# Mutations in a minibinder designed against archaeal CGI-121

The starting design is a 67-residue minibinder with two helices joined by a loop. It has no reliably predicted position on its target, the archaeal kinase binding protein CGI-121, so no starting contacts can be assigned. All structures and binding outcomes described here come from computation, not from measurement.

Target sequence: MTRKPEKNNENIAIIGFRNVKIENINTFLEQFRNKTKDVPIQFFDAQKVASSQHMYFAALNTLNAFKKKTNISKNMAVESLLYASAQRQIEKAVNMLGIKQNSSEVVALIIAKDTHEKDNYIRLVTKTIPGERDDNVVELTDKKVNTLKKLFKISDLEFEAKLKKQGLEKEALIDLILERMALLVTKS

Starting binder sequence: SSVEKYRSVIASTRERKNRAQKVLAESSDDMTPFEKRVLKSSLERLDRLLPKYQQKLAEAIAAEAAQ

Each trial mutates the parent sequence, meaning the best design so far, and is compared with it. All mutations are in the binder.

## Trial 1: V38P+L46K

With V38P+L46K, computed binding stays about the same. Both mutations lie in helix 2, where proline removes a backbone hydrogen-bond donor and lysine puts a charge in place of a hydrophobic side chain. The binder's placement is uncertain before and after, so neither can be linked to a contact. The parent sequence is retained.

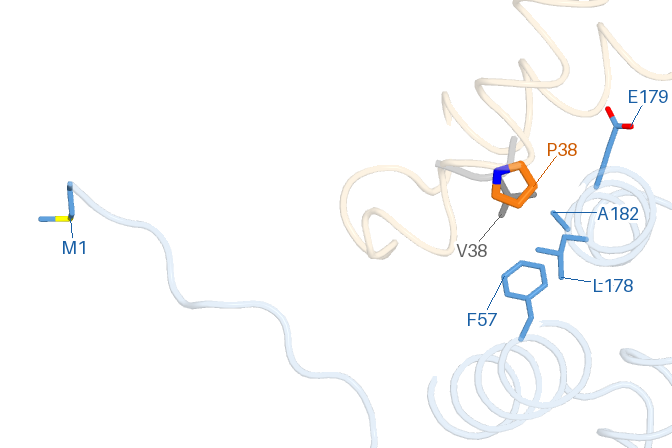
V38P is shown with target M1, F57, L178, E179 and A182, with the old side chain in gray, the new one in orange and target residues in blue. Dashes in these pictures mark polar contacts in a single prediction; the text goes by what most predictions agree on, which may be fewer bonds.

## Trial 2: R37D+Y53E

R37D+Y53E leaves computed binding essentially unchanged. Helix 2 trades a basic and an aromatic residue for two acidic ones, becoming considerably more negative. This shift in charge yields no dependable binding mode, and the pair is not kept.

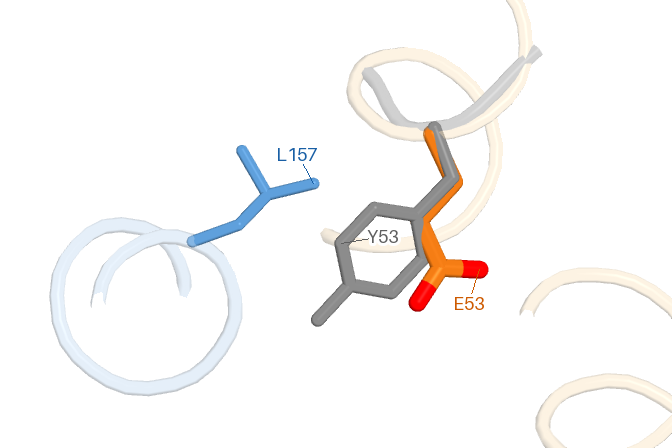
Y53E is shown with target L157, with the old binder superimposed on the new pose.

## Trial 3: D30E

After D30E, computed binding holds level. The mutation, at the end of helix 1, preserves the negative charge and lengthens the side chain by one methylene group. The binder's position remains unresolved, and D30 stays.

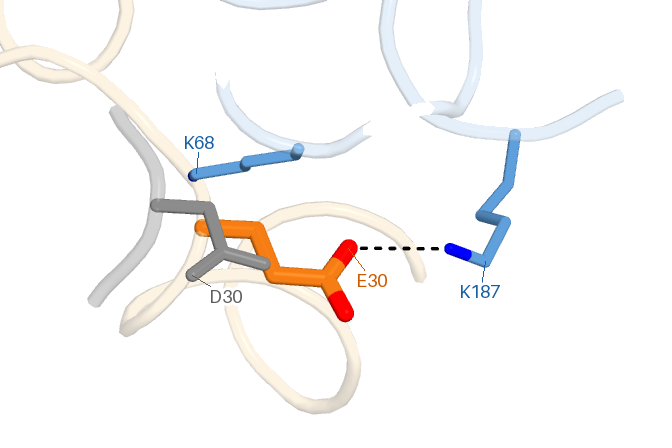
D30E is shown with target K68 and K187.

## Trial 4: R37Y

R37Y makes no appreciable difference to computed binding. Tyrosine replaces a flexible cation in helix 2 with an aromatic ring that could cover nonpolar surface, but no trustworthy interface emerges. The mutation is dropped.

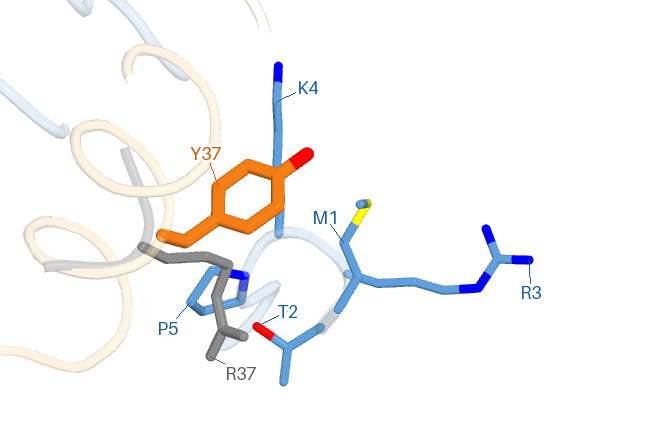
R37Y is shown with target residues M1 through P5.

## Trial 5: R37H

With R37H, computed binding is again about level. Histidine is shorter than arginine and mostly neutral, and the binder still lacks a settled placement. Aspartate (in a pair), tyrosine and histidine have all had little effect at binder position 37, suggesting that this site is not what limits the starting design. R37 stays.

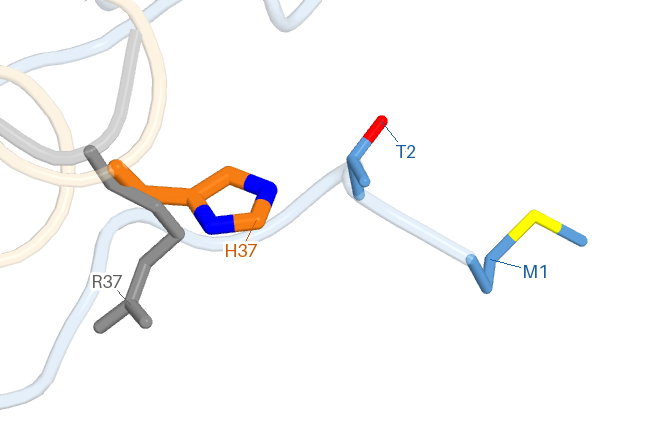
R37H is shown with target M1 and T2.

## Trial 6: V38F+L39F

Computed binding goes down with V38F+L39F. Two neighboring aliphatic residues in helix 2 become larger, more rigid aromatics. Their combined bulk may be hard to accommodate, but there is no reliable pose in which to check this, and the loss cannot be assigned to either one. The pair is discarded.

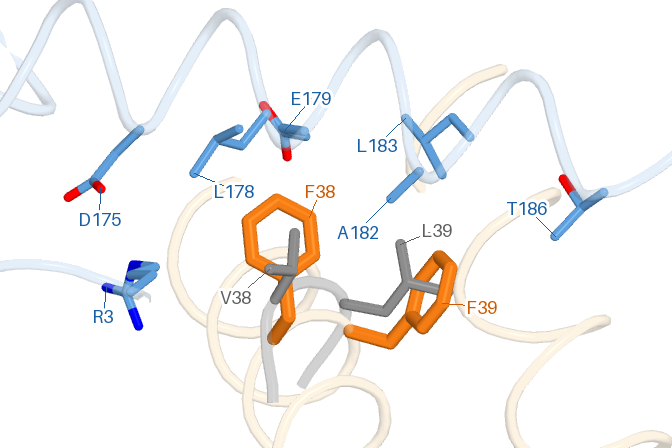
V38F+L39F is shown with target residues including L178, E179, A182, L183 and T186.

## Trial 7: F34L+L39F

F34L+L39F leaves computed binding close to that of the parent sequence. The pair effectively moves an aromatic ring along helix 2, from position 34 to 39, and docking remains uncertain. Comparison with trial 6 shows that a design can contain F39 without a net computed penalty. Neither mutation is carried forward.

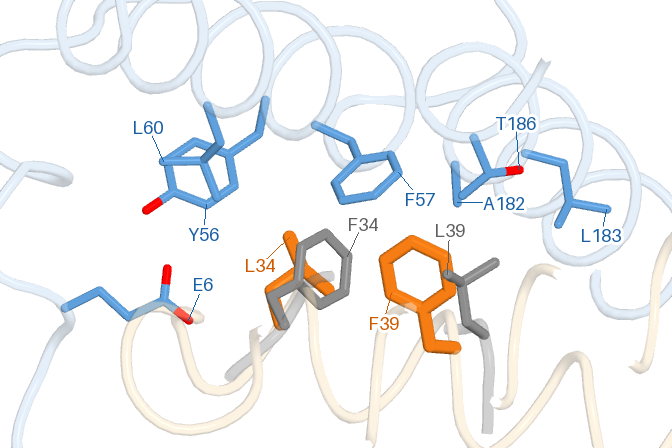
F34L+L39F is shown with target residues including Y56, F57, L60, A182 and T186.

## Trial 8: R19E

R19E sends computed binding down. It reverses a charge in helix 1 and shortens the side chain. Either change could matter, but with both complexes poorly defined, contacts offer no explanation. R19 is retained.

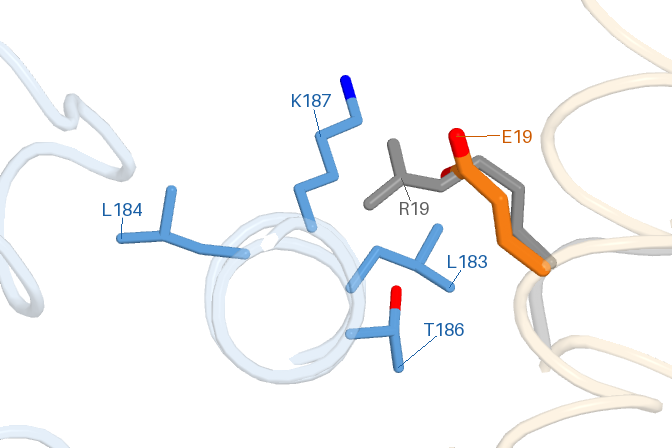
R19E is shown with target L183, L184, T186 and K187.

## Trial 9: V9I

With V9I, computed binding hardly moves. Isoleucine adds one carbon to a branched hydrophobic side chain early in helix 1. This conservative change leaves the binder without a clear location on the target, and it is not adopted.

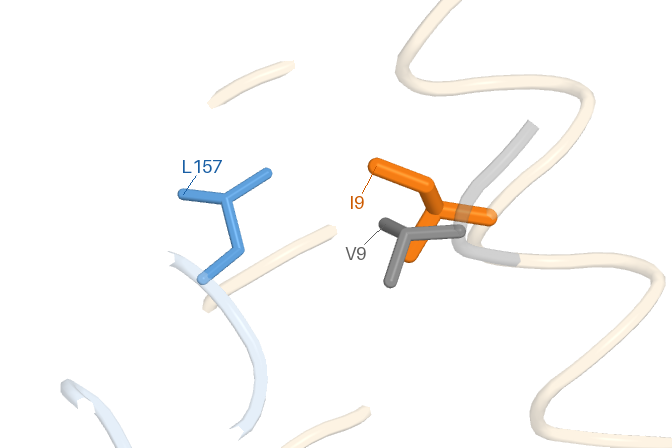
V9I is shown with target L157.

## Trial 10: S42Y

Under S42Y, computed binding goes down. One of the smallest side chains in helix 2 becomes one of the largest. The ring might obstruct close approach to the target, although neither model is certain enough to demonstrate a clash. The parent sequence keeps S42.

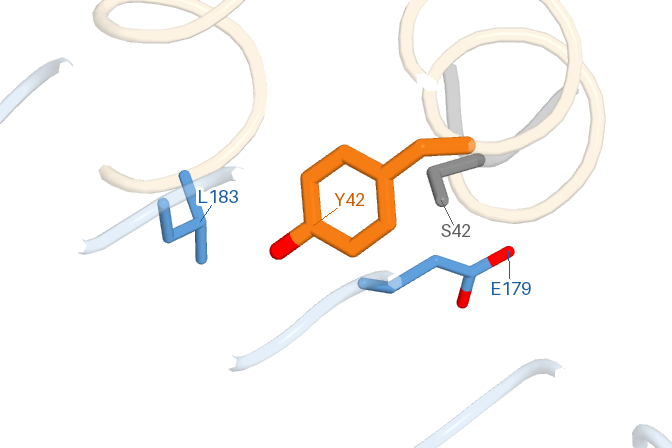
S42Y is shown with target E179 and L183.

## Trial 11: R16M

Computed binding goes down with R16M. Methionine keeps a long, flexible side chain in helix 1 but removes the charge and hydrogen-bond donors of arginine. No credible interface is available on either side of the comparison, so the cause remains open. The mutation is rejected.

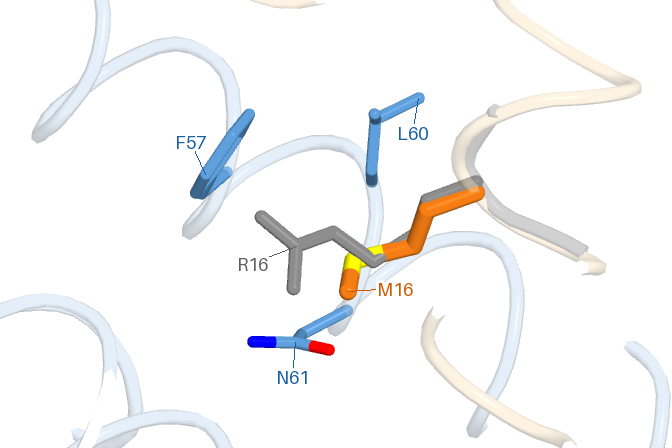
R16M is shown with target F57, L60 and N61, with the old binder superimposed on the new pose.

## Trial 12: L39F+R45I

With L39F+R45I, computed binding goes up. The binder now takes a defined position, with both new helix 2 side chains touching the target. F39 rests against target A182 and T186, whose short side chains plausibly leave room for a ring. I45 lies against target K162, whose hydrocarbon stem can partner a nonpolar residue.

An arginine at position 45 might be repelled by that lysine, although its former contacts are unknown. L39F brought no gain in trials 6 and 7, but it had other partners there, and neither mutation is tested alone. The credit therefore belongs to the pair, which becomes part of the parent sequence.

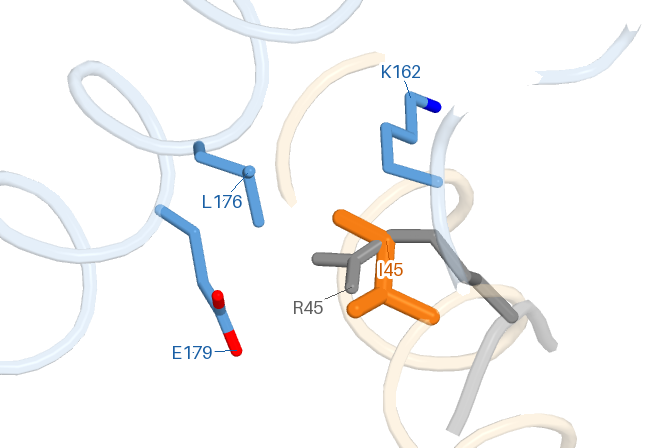
R45I is shown with target K162, L176 and E179.

## Trial 13: P33D

P33D leaves computed binding about where it was. P33, at the start of helix 2, only grazes target E6. D33 makes a backbone hydrogen bond to E6 but also brings two negative charges close together. The attraction and repulsion may offset each other, and the parent sequence keeps proline.

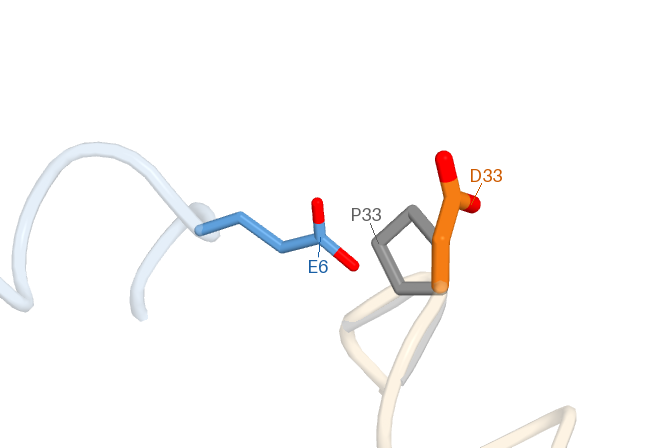
P33D is shown with target E6.

## Trial 14: R48A

Computed binding goes up with R48A. In helix 2, R48 lies against target A161 and donates a hydrogen bond to its backbone, whereas A48 makes only marginal contact with that residue.

The lost contacts do not explain the gain. Possibly the hydrogen bond does not repay the cost of immobilizing and partly desolvating a long, charged side chain near target K162. Alanine also favors helical structure. R48A is carried forward.

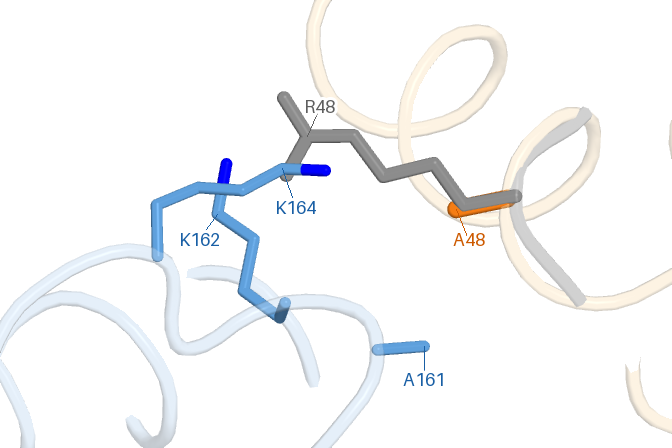
R48A is shown with target A161, K162 and K164.

## Trial 15: E35L

With E35L, computed binding goes down sharply. E35, near the start of helix 2, rests against target L60 and hydrogen-bonds to target N64. Leucine cannot make that bond and touches target F57 instead. Its binder neighbor F34 also loses contact with target Q53 and Y56.

The glutamate probably helps position this end of the helix so that F34 can seat against the target. A new hydrophobic contact appears to be poor compensation for that arrangement, and E35 is retained.

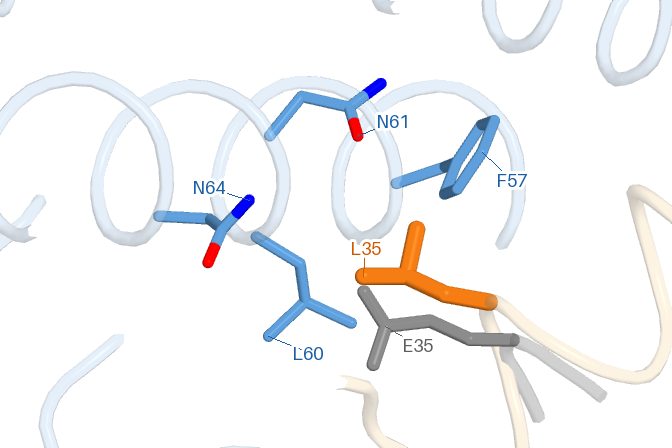
E35L is shown with target F57, L60, N61 and N64.

## Trial 16: L49M+K52G

L49M+K52G drives computed binding far down. In the parent sequence, L49 sits against target L157, E158 and A161, while K52, about a turn farther along helix 2, also covers L157 and A161. After mutation, the binder can no longer be placed reliably.

Methionine is hydrophobic but more flexible than leucine, and glycine both removes the lysine's packing surface and tends to destabilize helices. The result suggests that this patch helps anchor the binder, though it does not separate the two mutations. Both are discarded.

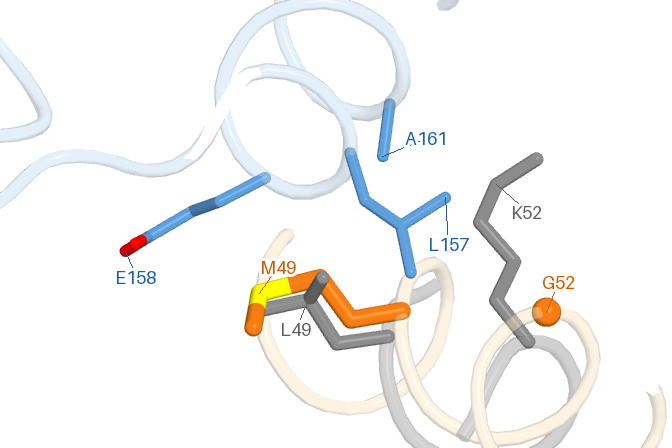
L49M+K52G is shown with target L157, E158 and A161.

## Trial 17: R16Y

With R16Y, computed binding goes up by a large margin. R16, in helix 1, forms a salt bridge with target E179 and touches target L183, but it also sits near the like charge of target R180. Y16 gives up the salt bridge, keeps the L183 contact and extends to target K187.

Helix 2 contacts shift as well. Binder S41 gains a hydrogen bond to E179, so that glutamate still has a polar partner. F39 reaches target V185, and I45 gains target A161 while losing L176.

Relief of repulsion may contribute, but methionine also removed the charge and lowered computed binding in trial 11. The broad tyrosine ring may suit this surface better, or the benefit may depend on the interface established since that trial. R16Y joins the parent sequence.

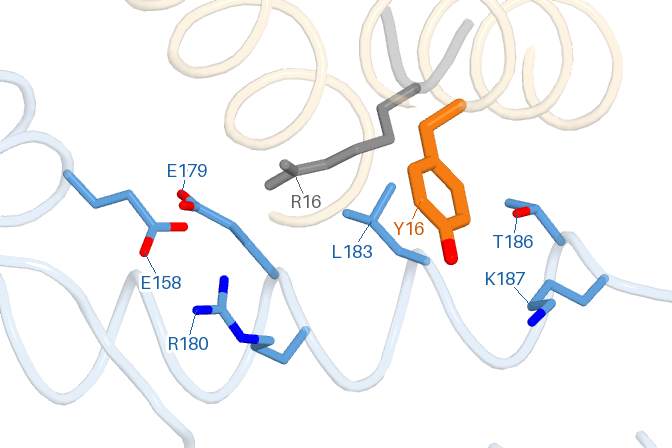
R16Y is shown with target residues including E179, R180, L183 and K187.

## Trial 18: L46Y

L46Y produces no clear change in computed binding. L46, in helix 2, merely brushes target L183, whereas Y46 lies against target E179 and hydrogen-bonds to it. Binder I45 picks up target L176 and E179, and F39 shifts from target V185 to T186. Meanwhile, binder Y16 and R19 both lose contact with target K187.

The gains along helix 2 seem to be balanced by losses along helix 1. L46 is retained.

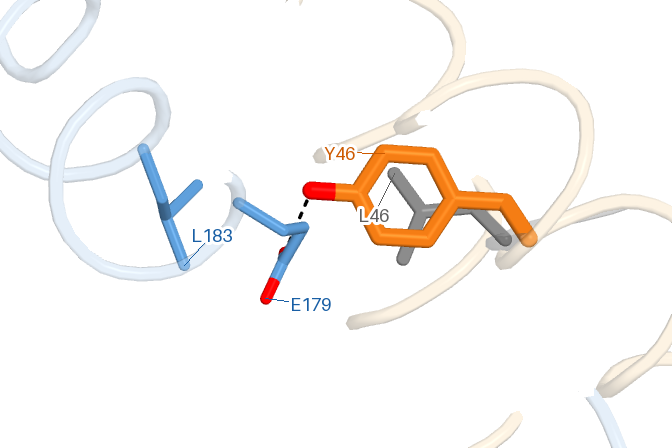
L46Y is shown with target E179 and L183.

## The resulting design

The best design is the one from trial 17, carrying R16Y+L39F+R45I+R48A. Its computed binding is far above that of the starting design, and its interface is predicted with confidence.

Final binder sequence: SSVEKYRSVIASTREYKNRAQKVLAESSDDMTPFEKRVFKSSLEILDALLPKYQQKLAEAIAAEAAQ

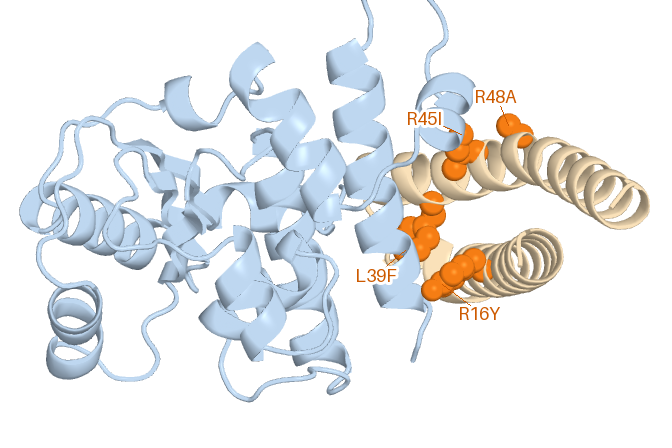
The final complex is shown with the target in pale blue, the binder in pale orange and the side chains that differ from the start as orange spheres.

## What the predictions favor for this target

The predictions favor a largely nonpolar face along binder helix 2, supported by specific hydrogen bonds. At one end, F34 covers target Q53, Y56, F57, L60 and L178, and V38 adds to the coverage of F57 and L178. Position 35 favors glutamate, which can hydrogen-bond to target N64.

In the middle, the favored combination is an aromatic F39 against target A182 and V185 with an aliphatic I45 against A161 and K162. Small polar residues fit between them: S41 hydrogen-bonds to target K162 and E179, and S42 lies against E179. At the far end, L49, K52 and Y53 supply hydrocarbon surface around target L157, while position 48 does better with alanine than with arginine.

On helix 1, the models favor tyrosine at position 16, against target L183 and K187. R19 adds contact with target T186 and K187, and V23 with T186. Several of these positions, including 23 and 41, are never mutated, so their roles rest on the modelled structure alone.

The predictions argue most strongly against E35L and L49M+K52G. R19E, R16M, S42Y and V38F+L39F are also unfavorable, though tested only before the binder had a defined pose. An added hydrogen bond offers no evident computed benefit when it comes with a nearby like charge or with lost packing elsewhere.